# Side-chain swaps in a minibinder against YheO

Target, from the predicted Halanaerobiales transcriptional regulator YheO: MENRVLDKYKVLVEFLAEVLGENSEVVLHDVNDFENSIVAIENGHISGRKVGDSLTDLALNVLKDQEKLESDYLTNYTGKTFDGKELKSSTYFIKEDGEVLGMLCINIDVSDYIEARDLINSFIGNQKNIEEKEENQNFAENFTSSIEELIDSMIESSIGNSKIPPARMTAEEKKEITKKLDDRGVFLLKNSVSKVAKKLHTSDATIYRYLND

Starting binder, 73 residues: MTERQRERLRRIEEIIDGLEEDLANLLREAAERRRAGRITEEQEEAFAMLERLLEVLIRIYRREAERVRRAGQ

Co-folded model of the target and the binder:
């Protein structure tokens, strides 16, 4: 007889998981049984959880924050799995007579996005402040120009160390930068020869010649 | 699927193809340098980081392509 209000949300868990895909964990919690709160879950492999598992510390902290419970939902807050994977989490509060009976949670695994951002930043040698206001959808659009930006940033870093404008560099200075970029793998990336030639105010043929020396 | 969605999917698939080609080229160059004994520890680190970056980006864009296909159905 218990939790008939929550039973109708079990089908919604299945529906949302199908729409959102395998990288989104969808969980239905019964908040009146915190030790066995999970009554439905899809894509539980993301956190390693299953039906009958307890509320997480994150979910408990949300339940303890009275200001958050005044809302009908919270979106795009940071969570982590037990093994340290970073999640982008959202919670819809299921209420009856103003009392929270359950939580419908969506936990998106953003670890690939974080890793790509960190790898790109390590190549350019400087970190950007881009983590303060993340969009909650379509992370791939943030990377649409990332390879081109990566190549440009690696070139600009190498040029900046010389403090000589590329138009005034000697052939030996340009050759040295070209060799350093080759050591860092730049020329394995698509269209890199043309980008380096343009930035160094020289021709593709000259870059190929430098690489063959 | 709308024309906007078709254009977006085509752009994503082109990005994936380019990344896969870059990964194949990276692996070939690293193997050639290893066979020739001309690879430094610094170069090994750079190749490993680029390999991982390309693998992760391919996975991100493949996931996005699948989402666009689902939205067009």
């Amino acid at each position: 007889m218990e939790n008939r209000v929550l039973d109708k949300y079990k089908v919604l868990v299945e529906f949302l998981a199908e729409v959102l895909g395998e990288n989104s964990e969808v969980v239905l919690h019964d908040v009146n049984d915190f030790e066995n709160s999970i009554v439905a879950i899809e894509n539980g492999h993301i956190s390693g959880r299953k039906v009958g598992d307890s509320l997480t510390d994150l979910a408990l902290n949300v339940l303890k924050d009275q200001e958050k419970l005044e809302s009908d939902y919270l979106t795009n807050y940071t969570g982590k799995t037990f093994d340290g994977k970073e999640l982008k989490s959202s919670t819809y509060f299921i209420k009856e007579d103003g009392e929270v009976l359950g939580m419908l949670c969506i936990n998106i695994d953003v670890s690939d996005y974080i890793e790509a951002r960190d790898l790109i930043n390590s190549f350019i040698g400087n970190q950007k402040n881009i983590e303060e206001k993340e969009e909650n959808q379509n992370f791939a659009e943030n990377f649409t120009s990332s390879i081109e930006e990566l190549i440009d940033s690696m070139i600009e870093s190498s040029i900046g160390n010389s403090k000589i404008p590329p138009a005034r560099m000697t052939a030996e200075e340009k050759k040295e930068i070209t060799k350093k970029l080759d050591d860092r793998g730049v020329f394995l990336l698509k269209n890199s020869v043309s980008k380096v030639a343009k930035k160094l105010h020289t021709s593709d043929a000259t870059i190929y010649r430098y690489l063959n020396d | 699927m709308t024309e906007r969605q078709r254009e977006r999917l085509r752009r994503i698939e082109e990005i994936i193809d380019g990344l896969e080609e870059d990964l194949a080229n990276l692996l070939r160059e690293a193997a050639e340098r290893r066979r020739a004994g001309r690879i430094t520890e610094e170069q090994e680190e750079a190749f490993a980081m680029l390999e991982r970056l390309l693998e992760v980006l391919i996975r991100i864009y493949r996931r996005e392509a699948e989402r666009v296909r689902r939205a067009g159905q």

The site was largely helical. Nonpolar target residues, including Leu119, Phe123, Phe143, Ile147 and Leu188, were flanked by acidic Asp112, Glu115 and Asp182 and by basic Lys190. The binder met them mainly with its second helix.

All structures and binding effects here were computed, not measured. Each variant was built on and compared with the template, the best design up to that point.

## p.Glu21Tyr and p.Asp22Val

Together, p.Glu21Tyr and p.Asp22Val rendered the binder far less potent in prediction. Both acids, in the first helix, had grazed target Lys190, and the variant could not be docked reliably. Losing negative charge beside that lysine may have mattered.

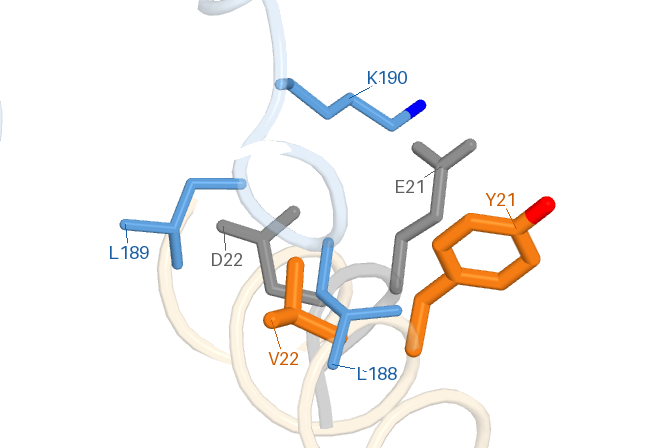
p.Glu21Tyr and p.Asp22Val near target Leu188, Leu189 and Lys190, with old side chains gray, new ones orange and target residues blue. Each close-up shows one of several predicted models, with close polar atoms joined by dashes; the text counts only contacts that most of the models share.

## p.Glu7Ala and p.Asn25Val

For p.Glu7Ala with p.Asn25Val, predicted binding held about level. Binder position 7 made no lasting contact either way. Asn25 had skimmed target Leu188, and Val25 skimmed Lys190 too, apparently adding little. Neither swap was kept.

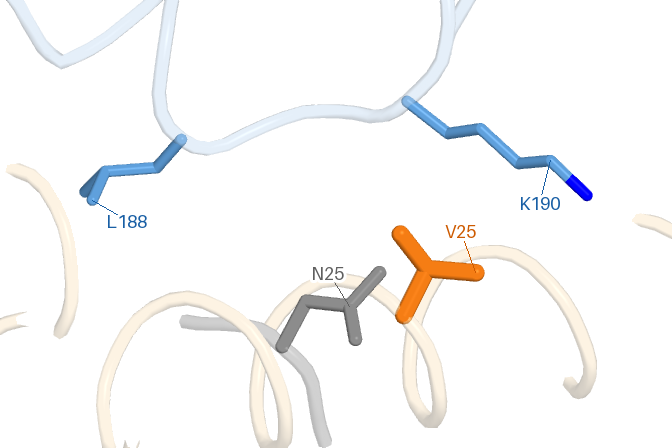
p.Asn25Val beside target Leu188 and Lys190.

## p.Leu53Met and p.Arg70Lys

As a result of p.Leu53Met and p.Arg70Lys, computed affinity fell sharply. In the second helix, Leu53 had nestled against target Ala116, Leu119 and Ile120, while Arg70 had hydrogen-bonded to the backbone of target Glu18. No dependable complex emerged. Either methionine's flexibility or lysine's more limited hydrogen bonding could have been responsible.

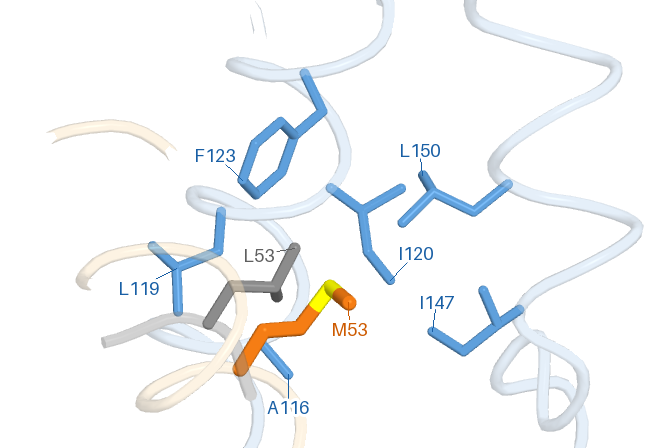
p.Leu53Met among target Ala116, Leu119, Ile120 and Phe123.

## p.Leu57Ala

The p.Leu57Ala variant, modelled with the target, was seemingly a much weaker binder. Leu57, midway along the second helix, had rested on target Phe143. With only a methyl group there, no convincing binding mode remained, suggesting that this nonpolar contact needed bulk.

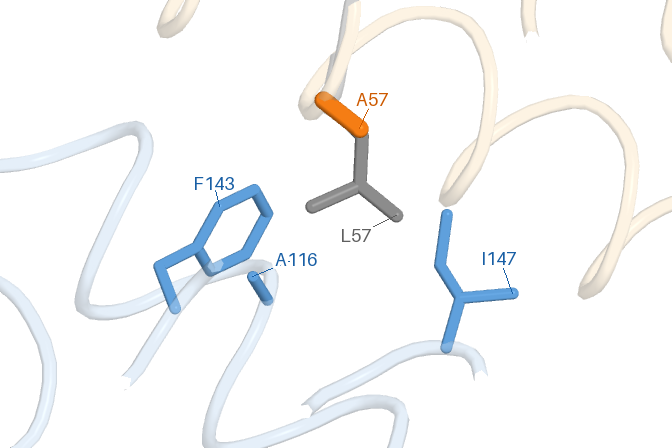
p.Leu57Ala near target Ala116, Phe143 and Ile147.

## p.Phe47Tyr and p.Glu64Ala

What p.Phe47Tyr and p.Glu64Ala did was greatly reduce predicted binding. Binder Phe47 had lain against target Leu188, and Glu64 against Ala140. The variant's placement was uncertain. A hydroxyl in nonpolar surroundings can be costly, but so can trimming a contacting side chain.

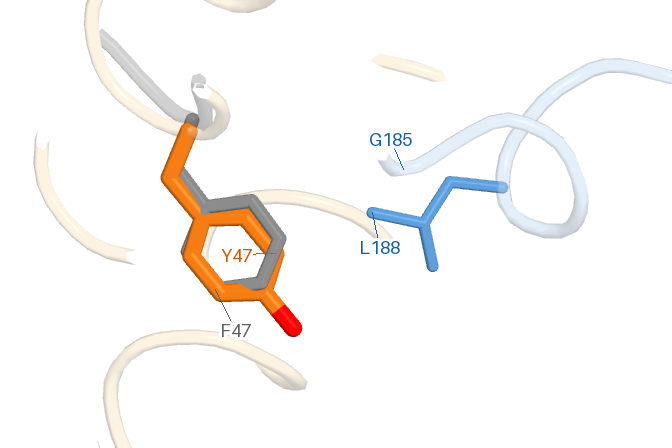
p.Phe47Tyr near target Gly185 and Leu188.

## p.Met49Tyr and p.Leu53Ala

Given p.Met49Tyr and p.Leu53Ala, the binder was expected to bind far worse. Met49 had covered target Leu119 and Phe123, one turn from Leu53 on the same patch. No reliable complex formed in the model. Alanine may have left a hollow, or tyrosine may have crowded the surface.

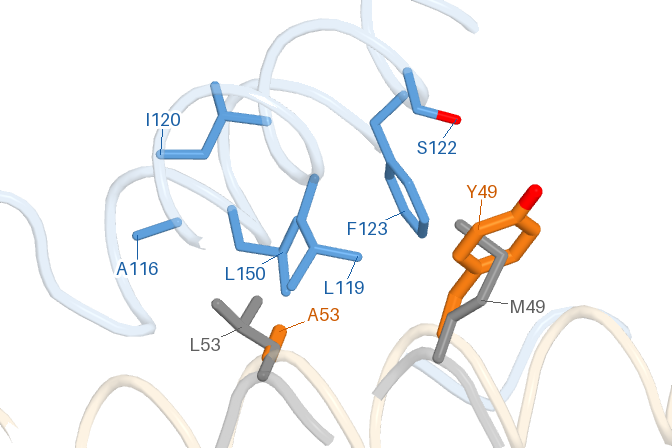
p.Met49Tyr and p.Leu53Ala facing target Ala116, Leu119, Ile120 and Phe123.

## p.Leu26Lys

The p.Leu26Lys swap rendered the binder much less potent in the model. Leu26, in the first helix, had met target Leu188, and the variant found no credible position. A positive charge probably suited neither that leucine nor nearby target Lys190.

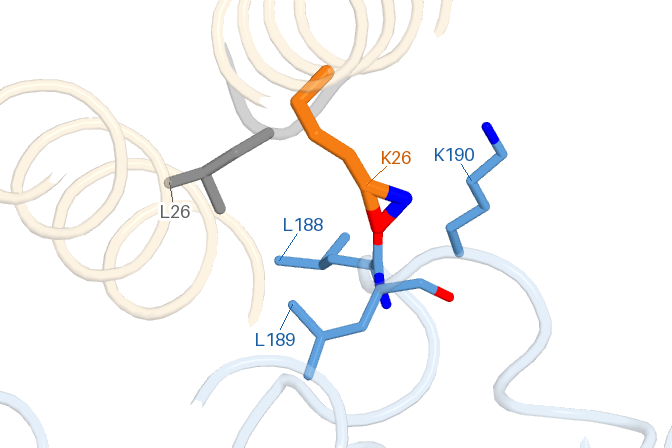
p.Leu26Lys near target Leu188, Leu189 and Lys190.

## p.Glu29Asn

For p.Glu29Asn, predicted binding improved. Binder Glu29 had simply leaned on target Leu188, whereas Asn29 hydrogen-bonded to its backbone. Unlike a carboxylate, an amide can donate a hydrogen bond, which plausibly explained the gain. This variant became the template.

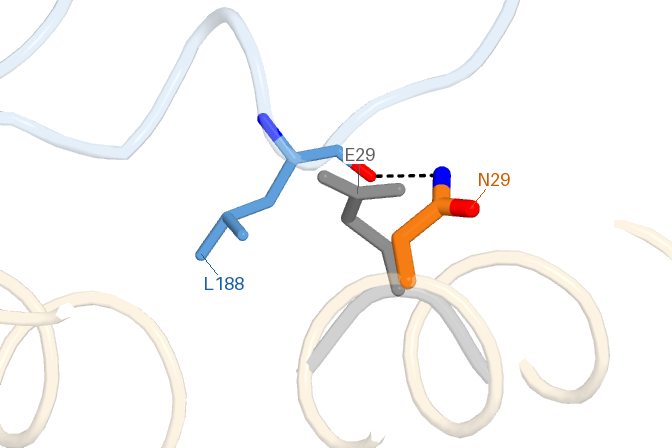
p.Glu29Asn at target Leu188, with the old binder laid onto the new pose.

## p.Leu19Asn and p.Asp22Val

As a result of p.Leu19Asn and p.Asp22Val, computed affinity dropped steeply. Binder Leu19 had brushed target Ser146, and Asn19 brushed Ile147. Position 22 shifted its faint contacts from Ile147 and Lys190 to Leu188 and Lys190. These small changes did not explain the loss, though both variants carrying Val22 had now fared badly.

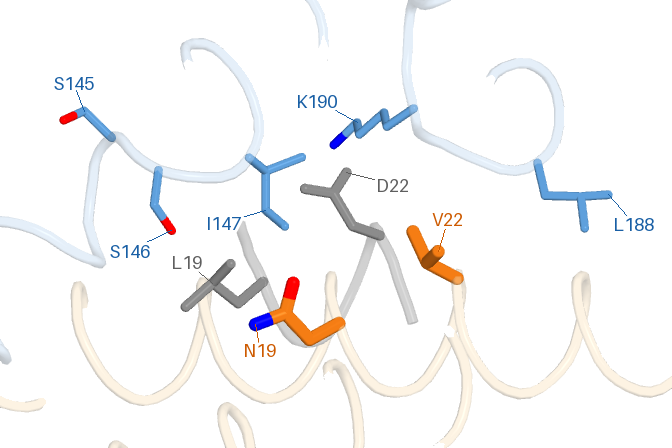
p.Leu19Asn and p.Asp22Val near target Ser146, Ile147, Leu188 and Lys190.

## p.Leu19Pro and p.Asn25Glu

The variant with p.Leu19Pro and p.Asn25Glu was, in the model, a far weaker binder. Glu25 sat closer against target Lys190 than Asn25 had, but Pro19 lost steady target contact, and binder Tyr61 lost a hydrogen bond to the Ala140 backbone. Proline may have distorted the first helix, though it was not tested alone.

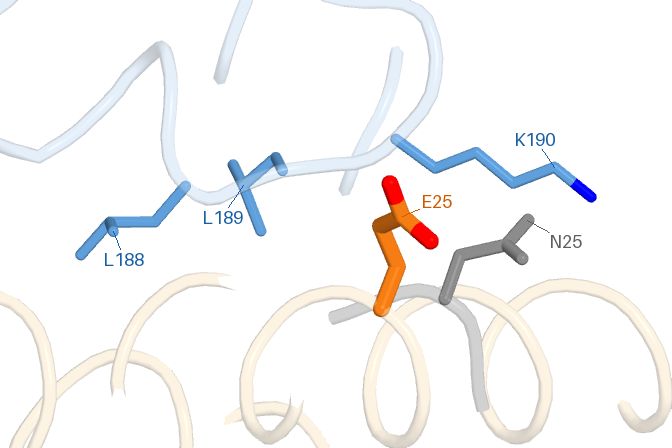
p.Asn25Glu beside target Leu188, Leu189 and Lys190.

## p.Asn25Val and p.Ile39Leu

What p.Asn25Val and p.Ile39Leu did was boost predicted binding. Val25 settled against target Lys190, which Asn25 had only grazed. In the binder's loop, Leu39 just reached Leu188, where Ile39 had made no steady contact. Binder Gln43 also gained a hydrogen bond to the Asp182 backbone. Val25 had brought no gain with a different partner and template, so neither swap could be credited alone. Both entered the template.

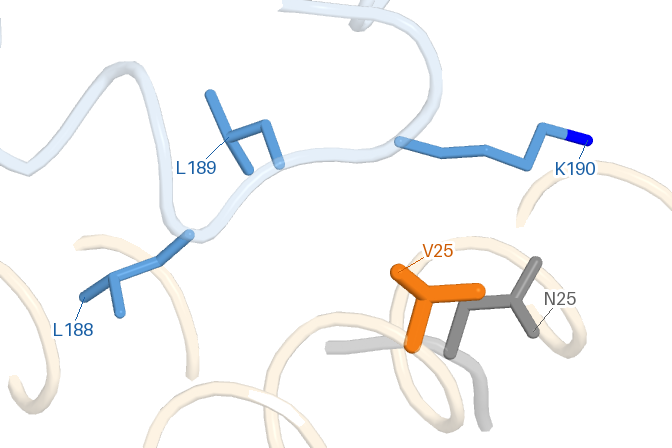
p.Asn25Val beside target Leu188, Leu189 and Lys190.

## p.Val56Ile

Given p.Val56Ile, the binder was expected to bind about as before. Both side chains lay against target Asp112 and Glu115, where an extra carbon presumably had little to gain. The template kept Val56.

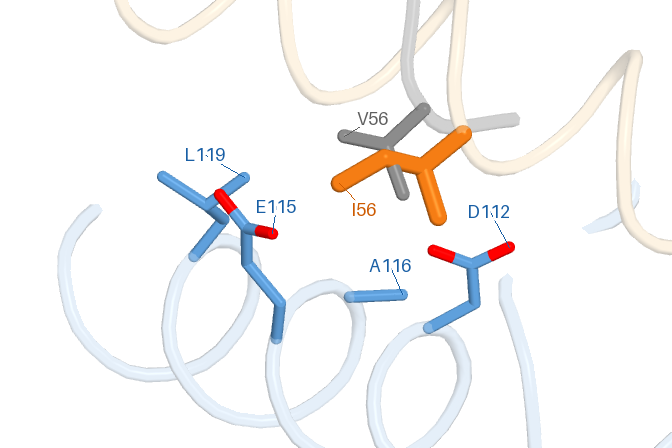
p.Val56Ile near target Asp112, Glu115, Ala116 and Leu119.

## p.Glu21Arg and p.Leu53Ile

Together, p.Glu21Arg and p.Leu53Ile rendered the binder far less potent in prediction. The template's Glu21 had formed a salt bridge with target Lys190, whereas Arg21 made no steady contact. Ile53 kept Leu119 and Ile120 but exchanged Ala116 for Phe123 and Leu150. Binder Met49 lost its packing with Leu119, and Arg52 with Glu115, despite gains along the first helix. Charge reversal, altered branching or both may have been at fault.

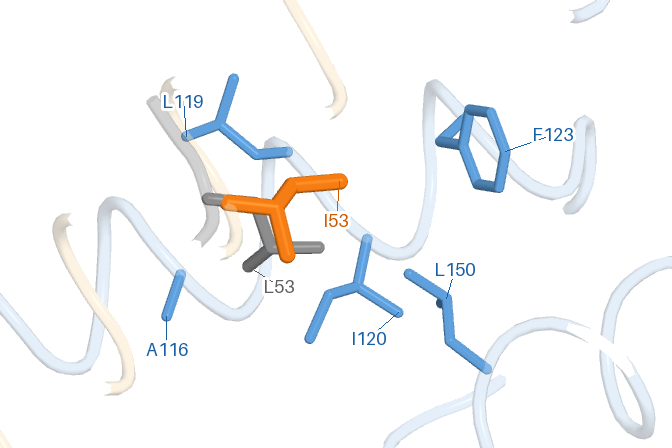
p.Leu53Ile among target Ala116, Leu119, Ile120, Phe123 and Leu150.

## p.Arg33His

For p.Arg33His, predicted binding worsened. His33 preserved the first helix's contact with target Leu188 but lost Arg33's salt bridge to Asp182. Histidine, shorter and mostly neutral, was probably a poor partner for that acid.

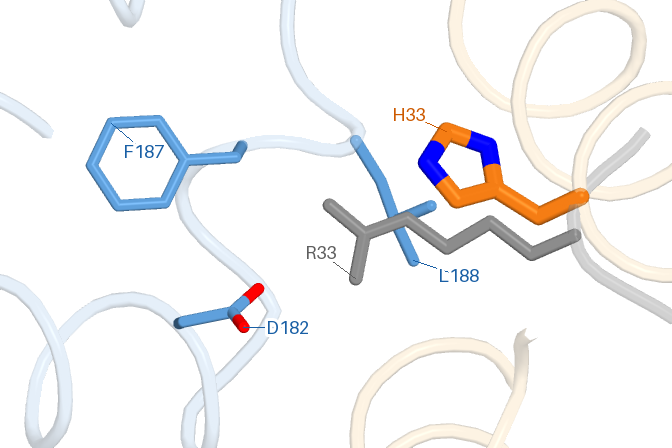
p.Arg33His near target Asp182, Phe187 and Leu188.

## p.Asn29Val and p.Met49Glu

As a result of p.Asn29Val and p.Met49Glu, computed affinity decreased greatly, and no trustworthy complex was found. Valine's side chain could not reproduce Asn29's hydrogen bond to target Leu188, while glutamate put charge where Met49 had covered Leu119 and Phe123. Either could have contributed.

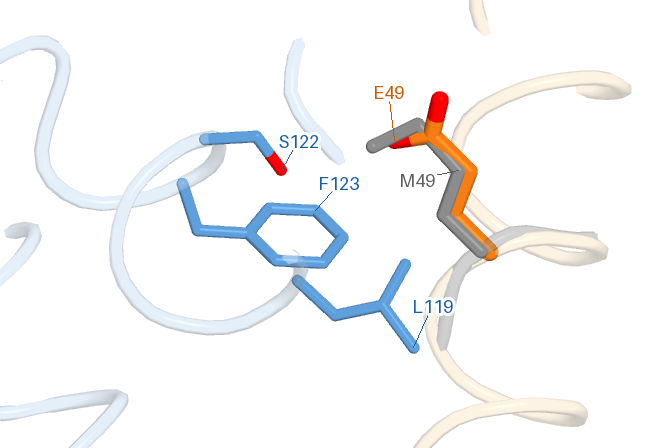
p.Met49Glu near target Leu119, Ser122 and Phe123, with the variant laid onto the earlier design's pose.

## p.Leu19Tyr and p.Leu50Phe

The variant with p.Leu19Tyr and p.Leu50Phe was, in the model, a stronger binder. Leu19 had only skimmed target Ile147, but Tyr19 pressed against it and hydrogen-bonded to the backbones of Phe143 and Ser146. Phe50 retained Leu50's contacts with Phe123, Gly185 and Leu189 and added Leu150.

Binder Leu53 and Leu57 also reached Ile147, and Leu39 closed on Leu188, while Asp22, Arg33 and Ala46 lost some packing. The two rings seemingly filled the interface better, though their contributions were not separated. Both joined the template.

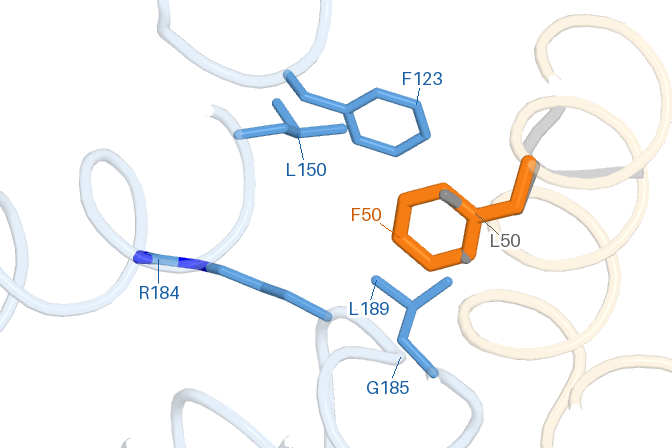
p.Leu50Phe among target Phe123, Leu150, Gly185 and Leu189.

## p.Glu42Gln

What p.Glu42Gln did was leave predicted binding essentially unchanged. Early in the second helix, both residues touched target Asp183, so charge there appeared to matter little. Glu42 stayed.

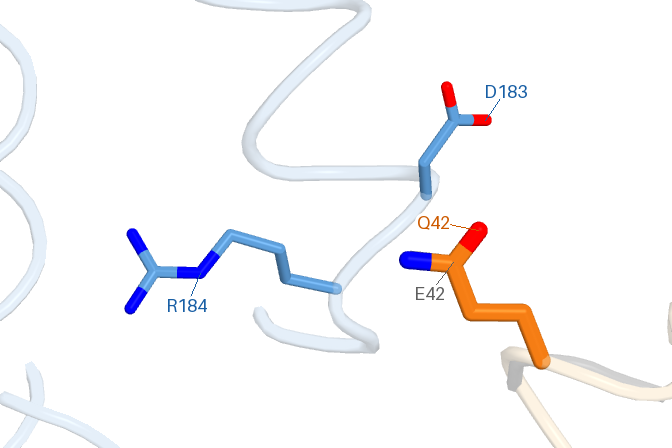
p.Glu42Gln beside target Asp183 and Arg184.

## p.Tyr61Lys

Given p.Tyr61Lys, the binder was expected to bind far worse. Tyr61 had lain across target Ala140, Phe143 and Thr144, hydrogen-bonding to the Ala140 and Thr144 backbones. Lys61 only grazed Thr144. Binder Tyr19 also lost its bond to Ser146, and Leu53 its contact with Ile147, although Arg70 gained Gly21. The ring and its hydroxyl probably anchored this region.

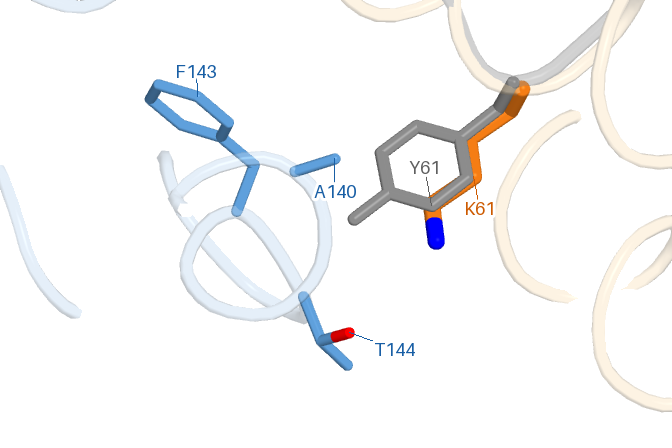
p.Tyr61Lys near target Ala140, Phe143 and Thr144.

## The final design

The best design carried p.Leu19Tyr, p.Asn25Val, p.Glu29Asn, p.Ile39Leu and p.Leu50Phe. It was predicted to bind far better than the starting binder, with a confidently modelled interface.

Final sequence: MTERQRERLRRIEEIIDGYEEDLAVLLRNAAERRRAGRLTEEQEEAFAMFERLLEVLIRIYRREAERVRRAGQ

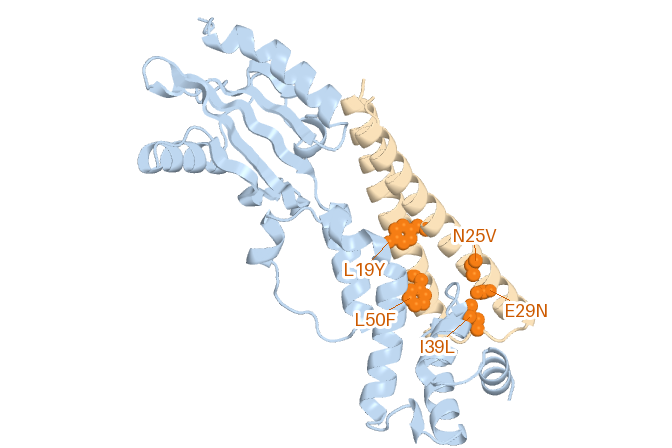
The final complex, with the target pale blue, the binder pale orange and side chains differing from the start as orange spheres.

## What the target wanted

The predictions favored large nonpolar binder side chains at the centre: Met49, Phe50, Leu53 and Leu57 over target Leu119, Ile120, Phe123, Phe143, Ile147 and Leu150, with Leu26 and Leu39 on Leu188. They also favored hydrogen bonds to the target backbone, from Tyr61 and Tyr19 around Phe143 and from Asn29 at Leu188.

At the rim, the models paired binder Arg33 with Asp182, Arg52 with Glu115, and Arg59 and Arg63 with Asp112, although only Arg33 was varied. Binder Glu21 and Val25 lay against Lys190. Positions 42 and 56 tolerated conservative swaps.

The clearest things to avoid, each predicted from a single swap, were shrinking Leu57, placing lysine at 26 or 61, and trading Arg33 for histidine. Every variant that altered Glu21, Asp22, Met49 or Leu53 was also predicted to bind far worse, but those swaps always came in pairs, leaving their individual costs uncertain.